# A minibinder against a Micrococcales peroxiredoxin

The starting design is a 67-residue minibinder with three helices, and it has no well-defined placement on its target, a thioredoxin-dependent peroxiredoxin from Micrococcales. Nothing here is measured: every structure and every effect on binding is a prediction.

Target sequence: MAQLEVGQQAPEFTLKNQHGDAVSLSDLRGSKVVLWFYPEAMTSACRSQACDFRDSFGPLEAAGYTVVGVSRDSVEKLASAAETDGLQYTLLSDPDHEVHEQYATWGEKSMYGRTVIGVKRSTFVLDEHGVITHTFYNTKAKGHLAMLNKRLAFGE

Starting binder sequence: QNFNSGIYYAYEFMMLVIKAFLRYLRENGIDTRNFSDSAIRIFFKQQELAITDDELDEFRDEVLAAQ

Folding the sequences together gives this model.
């Protein structure tokens, strides 16, 4: 799939959250959305990002954003991650990587001089109408929230 | 898993081996958290892997520091 571009309507989906409830992207209209794709819950890199989003949750919410994380983990693993690290925001399960493919966050990547297939850590920012206002493909886990704060001006 | 997950599978195996060897070094008294950049590059070269400057910073911050 081609990478998504700013100004595009974000692809629609329905996935189960960490509680087993169906969440559709269209249910989030009326709020700006930070939609975050990551490889695997409870790994050290992903825990660092998840906790950074947790710690920025108040400032993000005050600026009108909701946070939604998407990974290939099972609902049960996402529930465990949320409980373990006190994550208050929505975590969505895409075990078949179908939504990852719609967002161009699944495919070949270079890692340590080898080619692997997997999730490309990425973040999308949506306006209140579900239109993409920012795309960040192939991001680093460390420092991501600081970069987002500079771009979105939250947490000042 | 998809038939194409063989490449993904190789990544997971590579990371398991890397972490196991780091644990072995720590259990033998080596302070892996304070590896120099050159020590990290040598470590990867000995595994027949390569590491870029961006990957090295991530490896230090997300793997070595998380120990």

Each trial alters the current lead, the best design so far, and is compared with it.

## The binder's helices

Trial 1 combines Y11->F in helix 1 with E55->S in helix 3, and predicted binding is weaker. One change removes a ring hydroxyl, and the other replaces an acid with a short polar side chain. Neither design has a reliable placement, so contacts cannot explain the loss or assign it to either change.

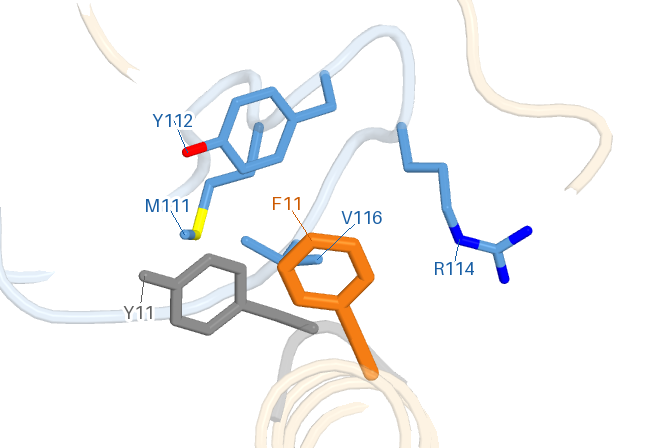
Y11->F near target M111, Y112, R114 and V116, with the old side chain gray, the new one orange and target residues blue. Each close-up shows one of several predicted models, with close polar atoms joined by dashes; only those that persist from model to model count as bonds in the text.

Trial 2, F44->A in helix 2, is computed to be unfavorable. Cutting an aromatic side chain back to a methyl may cost packing within the binder or against the target, but the complex is too uncertain to say which.

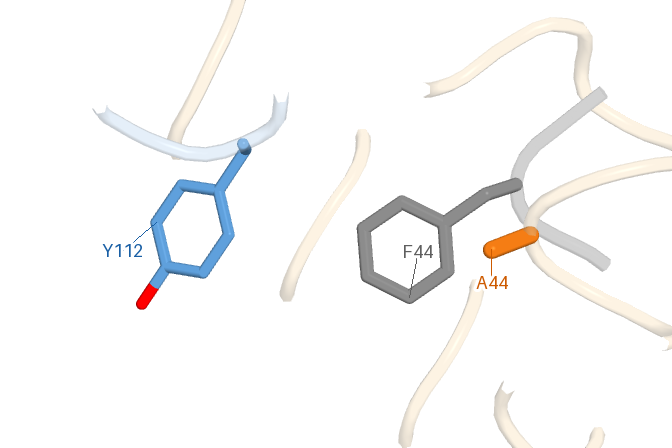
F44->A, shown with target Y112.

Trial 3 makes I18->V in helix 1 and leaves predicted binding about the same. The side chain stays branched and hydrophobic, and the binder still finds no definite seat. The starting design remains the current lead.

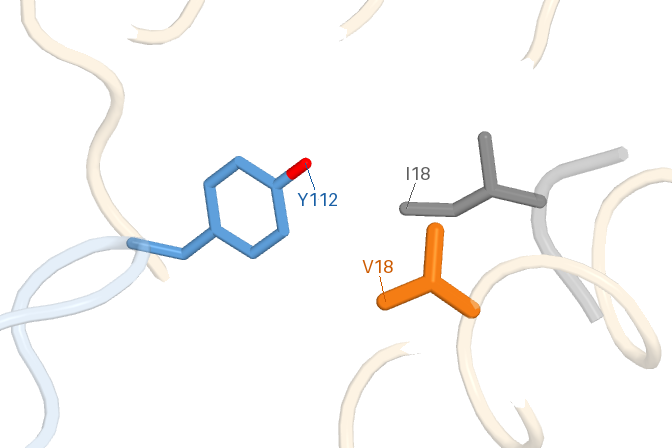
I18->V, with target Y112 drawn.

## The loop before helix 3

In trial 4, A50->F is computed to be favorable. The binder now has a well-defined placement, in which the backbone of F50 hydrogen-bonds to the backbone of target loop residues Y112 and G113. Alanine has the same backbone groups, so the ring probably acts indirectly, perhaps by holding the binder loop in a suitable shape. This design becomes the current lead.

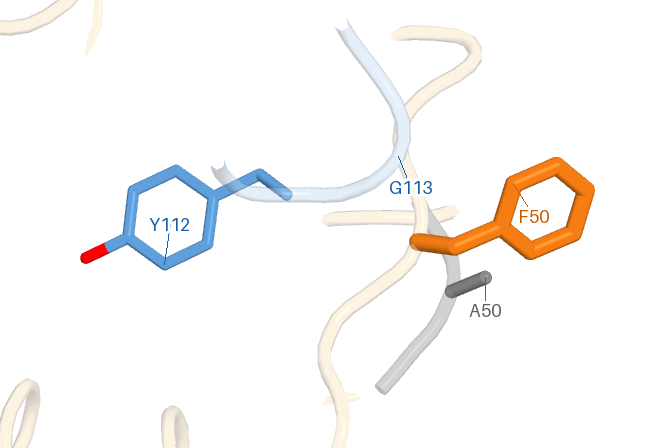
A50->F beside target Y112 and G113.

## Helix 3 and the target's E40 to A45 stretch

Trial 5 introduces E62->R, and predicted binding is much stronger. The old glutamate rests against target S44 and A45, whereas the arginine forms a salt bridge with target E40. The whole binder also shifts. Its I7 meets target V116, its Y9 meets target W106, and its Y8 pairs backbones with target I117. Meanwhile binder Y11 leaves target M111, and binder M14 leaves target R114 and V116. The gain may owe more to this new seating than to the charge pair. R62 joins F50 in the current lead.

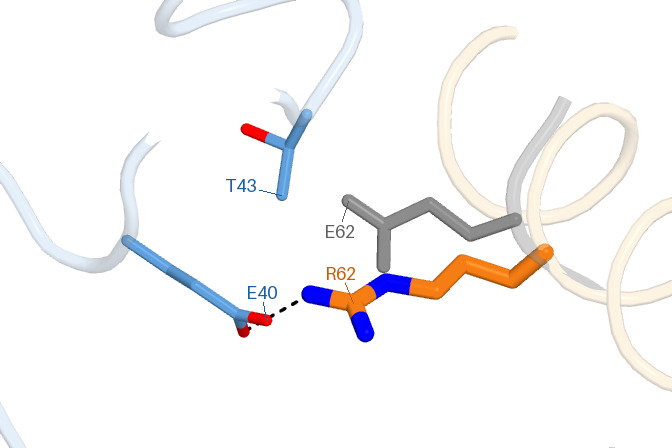
E62->R near target E40 and T43, with the old binder superimposed on the new pose.

Trial 6 pairs I42->K in helix 2 with R62->E, and predicted binding is much weaker. Position 42 has no lasting contact with the target in either form. E62 gives up the salt bridge, lying instead against target T43 and S44 and hydrogen-bonding to the backbone of S44 and A45. The binder moves again: Y9 reaches target R114 and Y11 reaches target M111, but I7 and Y8 lose their hold on the target strand at V116 and I117. That loss is a plausible cause, though this comparison does not separate the two changes.

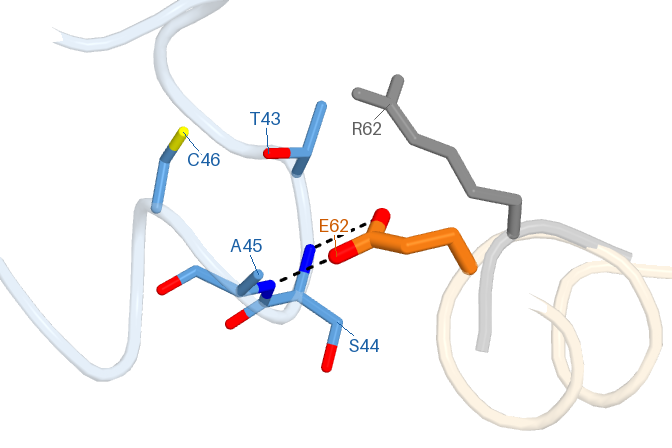
R62->E near target T43, S44, A45 and C46, with the old binder overlaid on the new pose.

## Around the target's Y112 and K142 loops

Trial 7, F50->G, is computed to be strongly unfavorable. The backbone pairing with target Y112 and G113 gives way to a complex with no dependable arrangement. Glycine could form the same hydrogen bonds, but it is flexible and offers no bulk. Together with the earlier alanine, it suggests that this loop needs a substantial side chain to present its backbone.

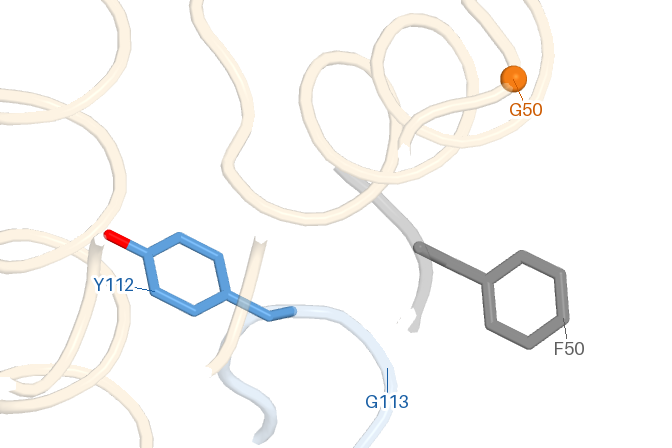
F50->G near target Y112 and G113, with the variant placed on the earlier design's pose.

With D57->E in trial 8, predicted binding is essentially unchanged. The aspartate in helix 3 has no regular partner on the target, and the longer glutamate only grazes target K142. The charges are complementary, but so marginal an encounter seems to add little, and D57 stays.

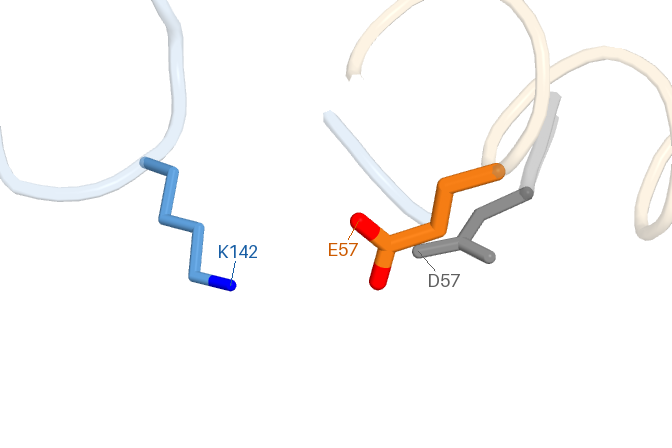
D57->E, shown with target K142.

Trial 9 makes F13->T and E55->S together, and the pair is computed to be strongly unfavorable. In the current lead, the F13 ring on helix 1 lies against target M111, Y112, R114 and V116. Binder E55 touches target Y112 and hydrogen-bonds to its backbone. The variant has no settled position at all. Threonine probably cannot cover the surface that the ring does, and serine may be too short for the hydrogen bond, but their shares of the loss are unknown.

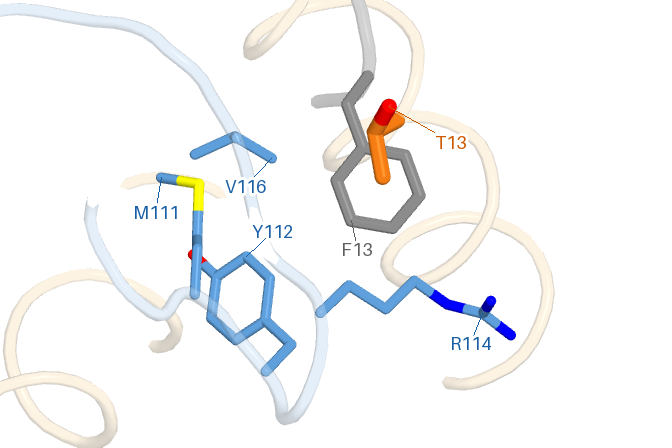
F13->T among target M111, Y112, R114 and V116.

## The binder's two ends and the loop before helix 2

Trial 10 tries R62->H, which is computed to be neutral. The salt bridge to target E40 disappears, and histidine rests on target T43 and S44. Binder Y11 picks up contact with target E40, and binder E58 with target A45. These contacts may compensate, and the salt bridge appears dispensable. The current lead keeps R62.

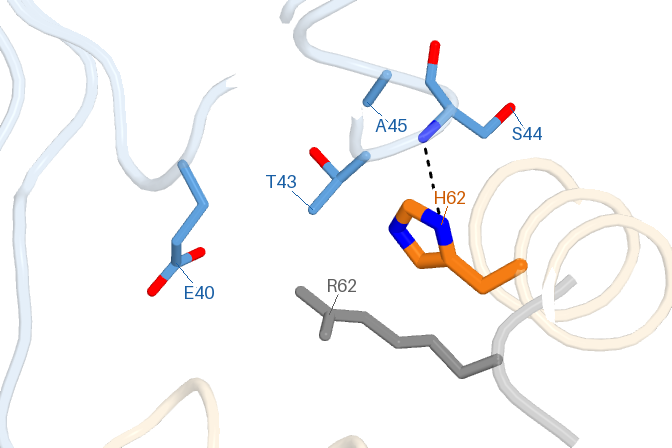
R62->H with target E40, T43, S44 and A45.

After G6->E in trial 11, predicted binding stays about level. The glycine, in the binder's N-terminal loop, makes a backbone hydrogen bond to target R114, while the glutamate holds no persistent contact. That bond seems to matter little, and the change is not kept.

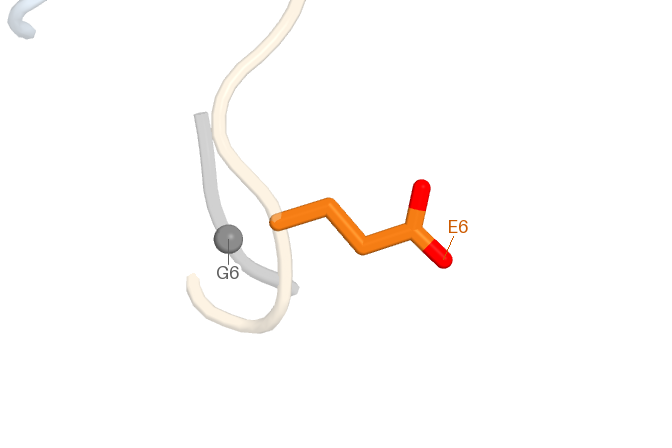
G6->E, with no target residue near enough to be drawn.

Trial 12 combines F35->P with R62->E, and predicted binding is stronger. Position 35, in the loop before helix 2, makes no sustained target contact before or after. E62 again trades the salt bridge for packing against target T43 and S44 and hydrogen bonds to the backbone of S44 and A45. A carboxylate suits such a site, since backbone NH groups are exposed where a helix begins. Binder Y11 gains contact with target E40 and T43, and binder D61 loses a hydrogen bond to target S44. Unlike in trial 6, the strand pairing survives.

This design becomes the current lead. It differs from the trial 4 design only by F35->P, so the proline accounts for the advantage over that design. Direct contacts do not explain why; it may restrict the loop in a way that helps the helices sit on the target.

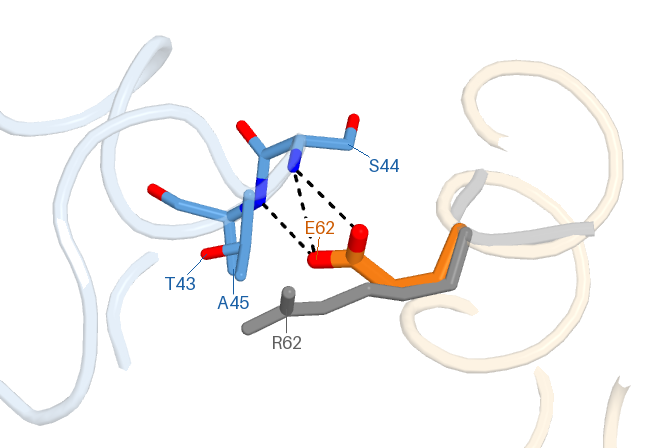
R62->E near target T43, S44 and A45, with the old binder aligned to the new pose.

## Helix 1

Trial 13 makes Y11->F alone, with no appreciable effect on predicted binding. Tyrosine touches target E40 and T43, while phenylalanine retains only E40, so the hydroxyl seems optional. This casts suspicion on E55->S in trial 1, although that trial has a different background. Y11 stays.

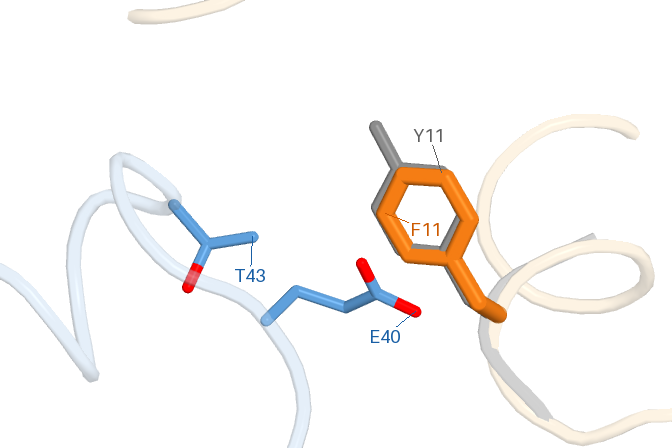
Y11->F beside target E40 and T43.

K19->R, in trial 14, is computed to be neutral. The positive charge is preserved and neither side chain engages the target consistently. The current lead retains lysine.

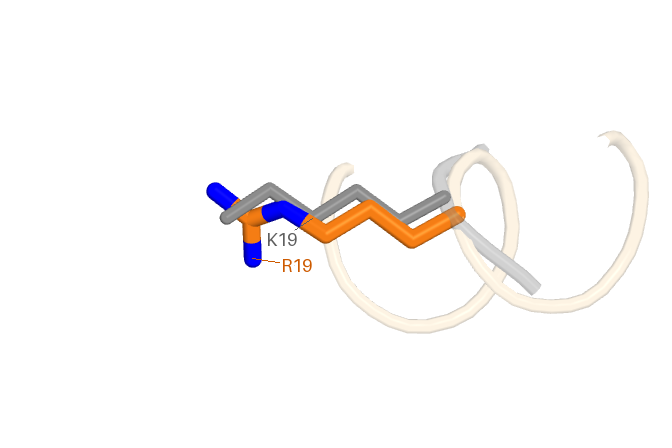
K19->R, with no target residue within drawing distance.

## The N-terminal loop and the target's R114 to I117 strand

Predicted binding hardly moves with I7->S in trial 15. Isoleucine lies against target V116 and I117, and serine lets that contact go. Although the hydrophobic match looks apt, this side chain apparently contributes little, so the strand contact lost in trial 6 may matter mainly for its backbone pairing. I7 is retained.

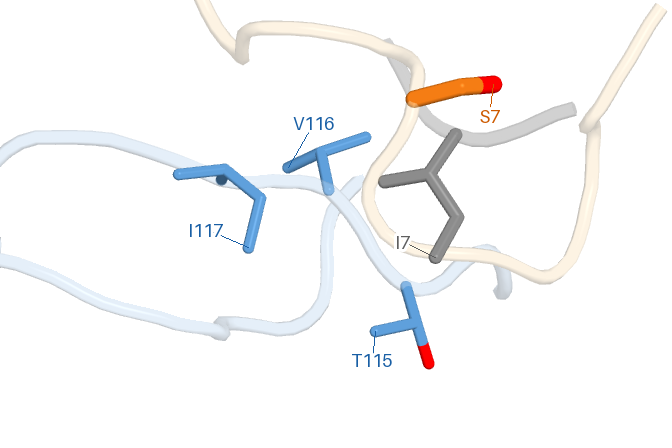
I7->S alongside target T115, V116 and I117.

Trial 16 joins Y8->W with L49->K, and predicted binding is weaker. Tryptophan preserves the backbone pairing with target I117, and binder A10 gains contact with target M111. In the loop before helix 3, L49 lies against target R114, whereas lysine brings a positive charge close to that arginine. Repulsion and lost packing are the likelier explanation, but a cost from the larger ring cannot be excluded. Neither change is kept.

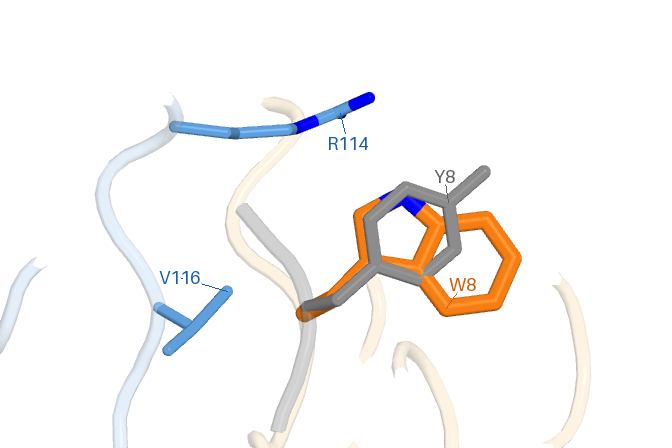
Y8->W near target R114 and V116.

Trial 17 makes N4->S, and predicted binding is much the same. Asparagine hydrogen-bonds to target R114; serine does so through its backbone, while binder F3 loses its own backbone bond to that arginine. This end of the binder seems to tolerate different polar arrangements, and the current lead stands.

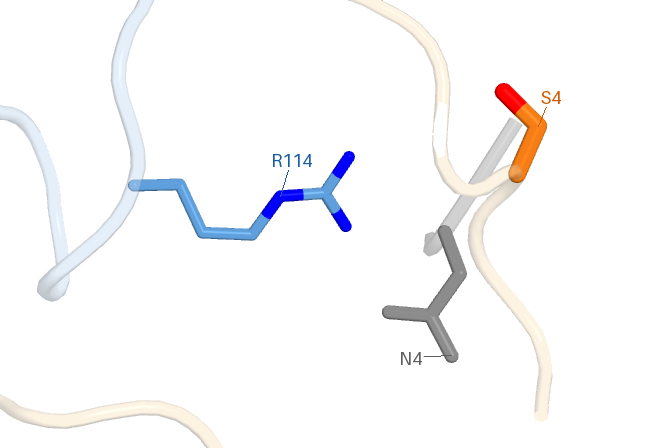
N4->S, shown with target R114.

## The whole interface

The best design overall comes from trial 12, with predicted binding much stronger than at the start and a confidently modelled interface. It carries A50->F and F35->P, with position 62 back at its original glutamate.

Final binder sequence: QNFNSGIYYAYEFMMLVIKAFLRYLRENGIDTRNPSDSAIRIFFKQQELFITDDELDEFRDEVLAAQ

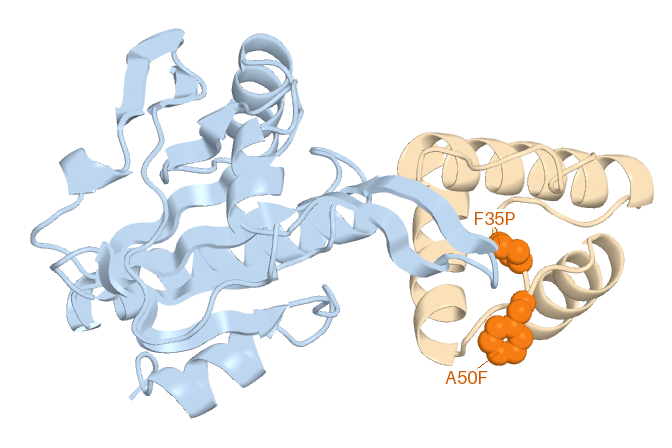
The final complex, with the target pale blue, the binder pale orange and side chains that differ from the start as orange spheres.

The predictions favor a binder that surrounds the target's M111 to I117 segment with nonpolar side chains and pairs with its backbone. Binder F13, V17, F44, I51, E55 and F59 gather around target Y112, while Y8 and A10 bond to the backbone of target I117. Position 50 favors phenylalanine over alanine or glycine, and position 35 favors proline despite lacking direct contact. Aromatic rings at 13 and 44, glutamate at 55 and a nonpolar residue at 49 are worth preserving, although the evidence for 13, 49 and 55 comes from paired changes.

Near the target's E40 to A45 stretch, binder position 62 accepts arginine or histidine, and glutamate does well alongside P35. Binder D54 also forms a salt bridge with target K140, though its value is untested. The substitutions tried singly at binder positions 4, 6, 7, 11, 18, 19 and 57 make little predicted difference. The predictions argue against shrinking the aromatic residues around the target's Y112 loop and, more tentatively, against placing a positive charge beside target R114 or pulling the binder's backbone away from target I117.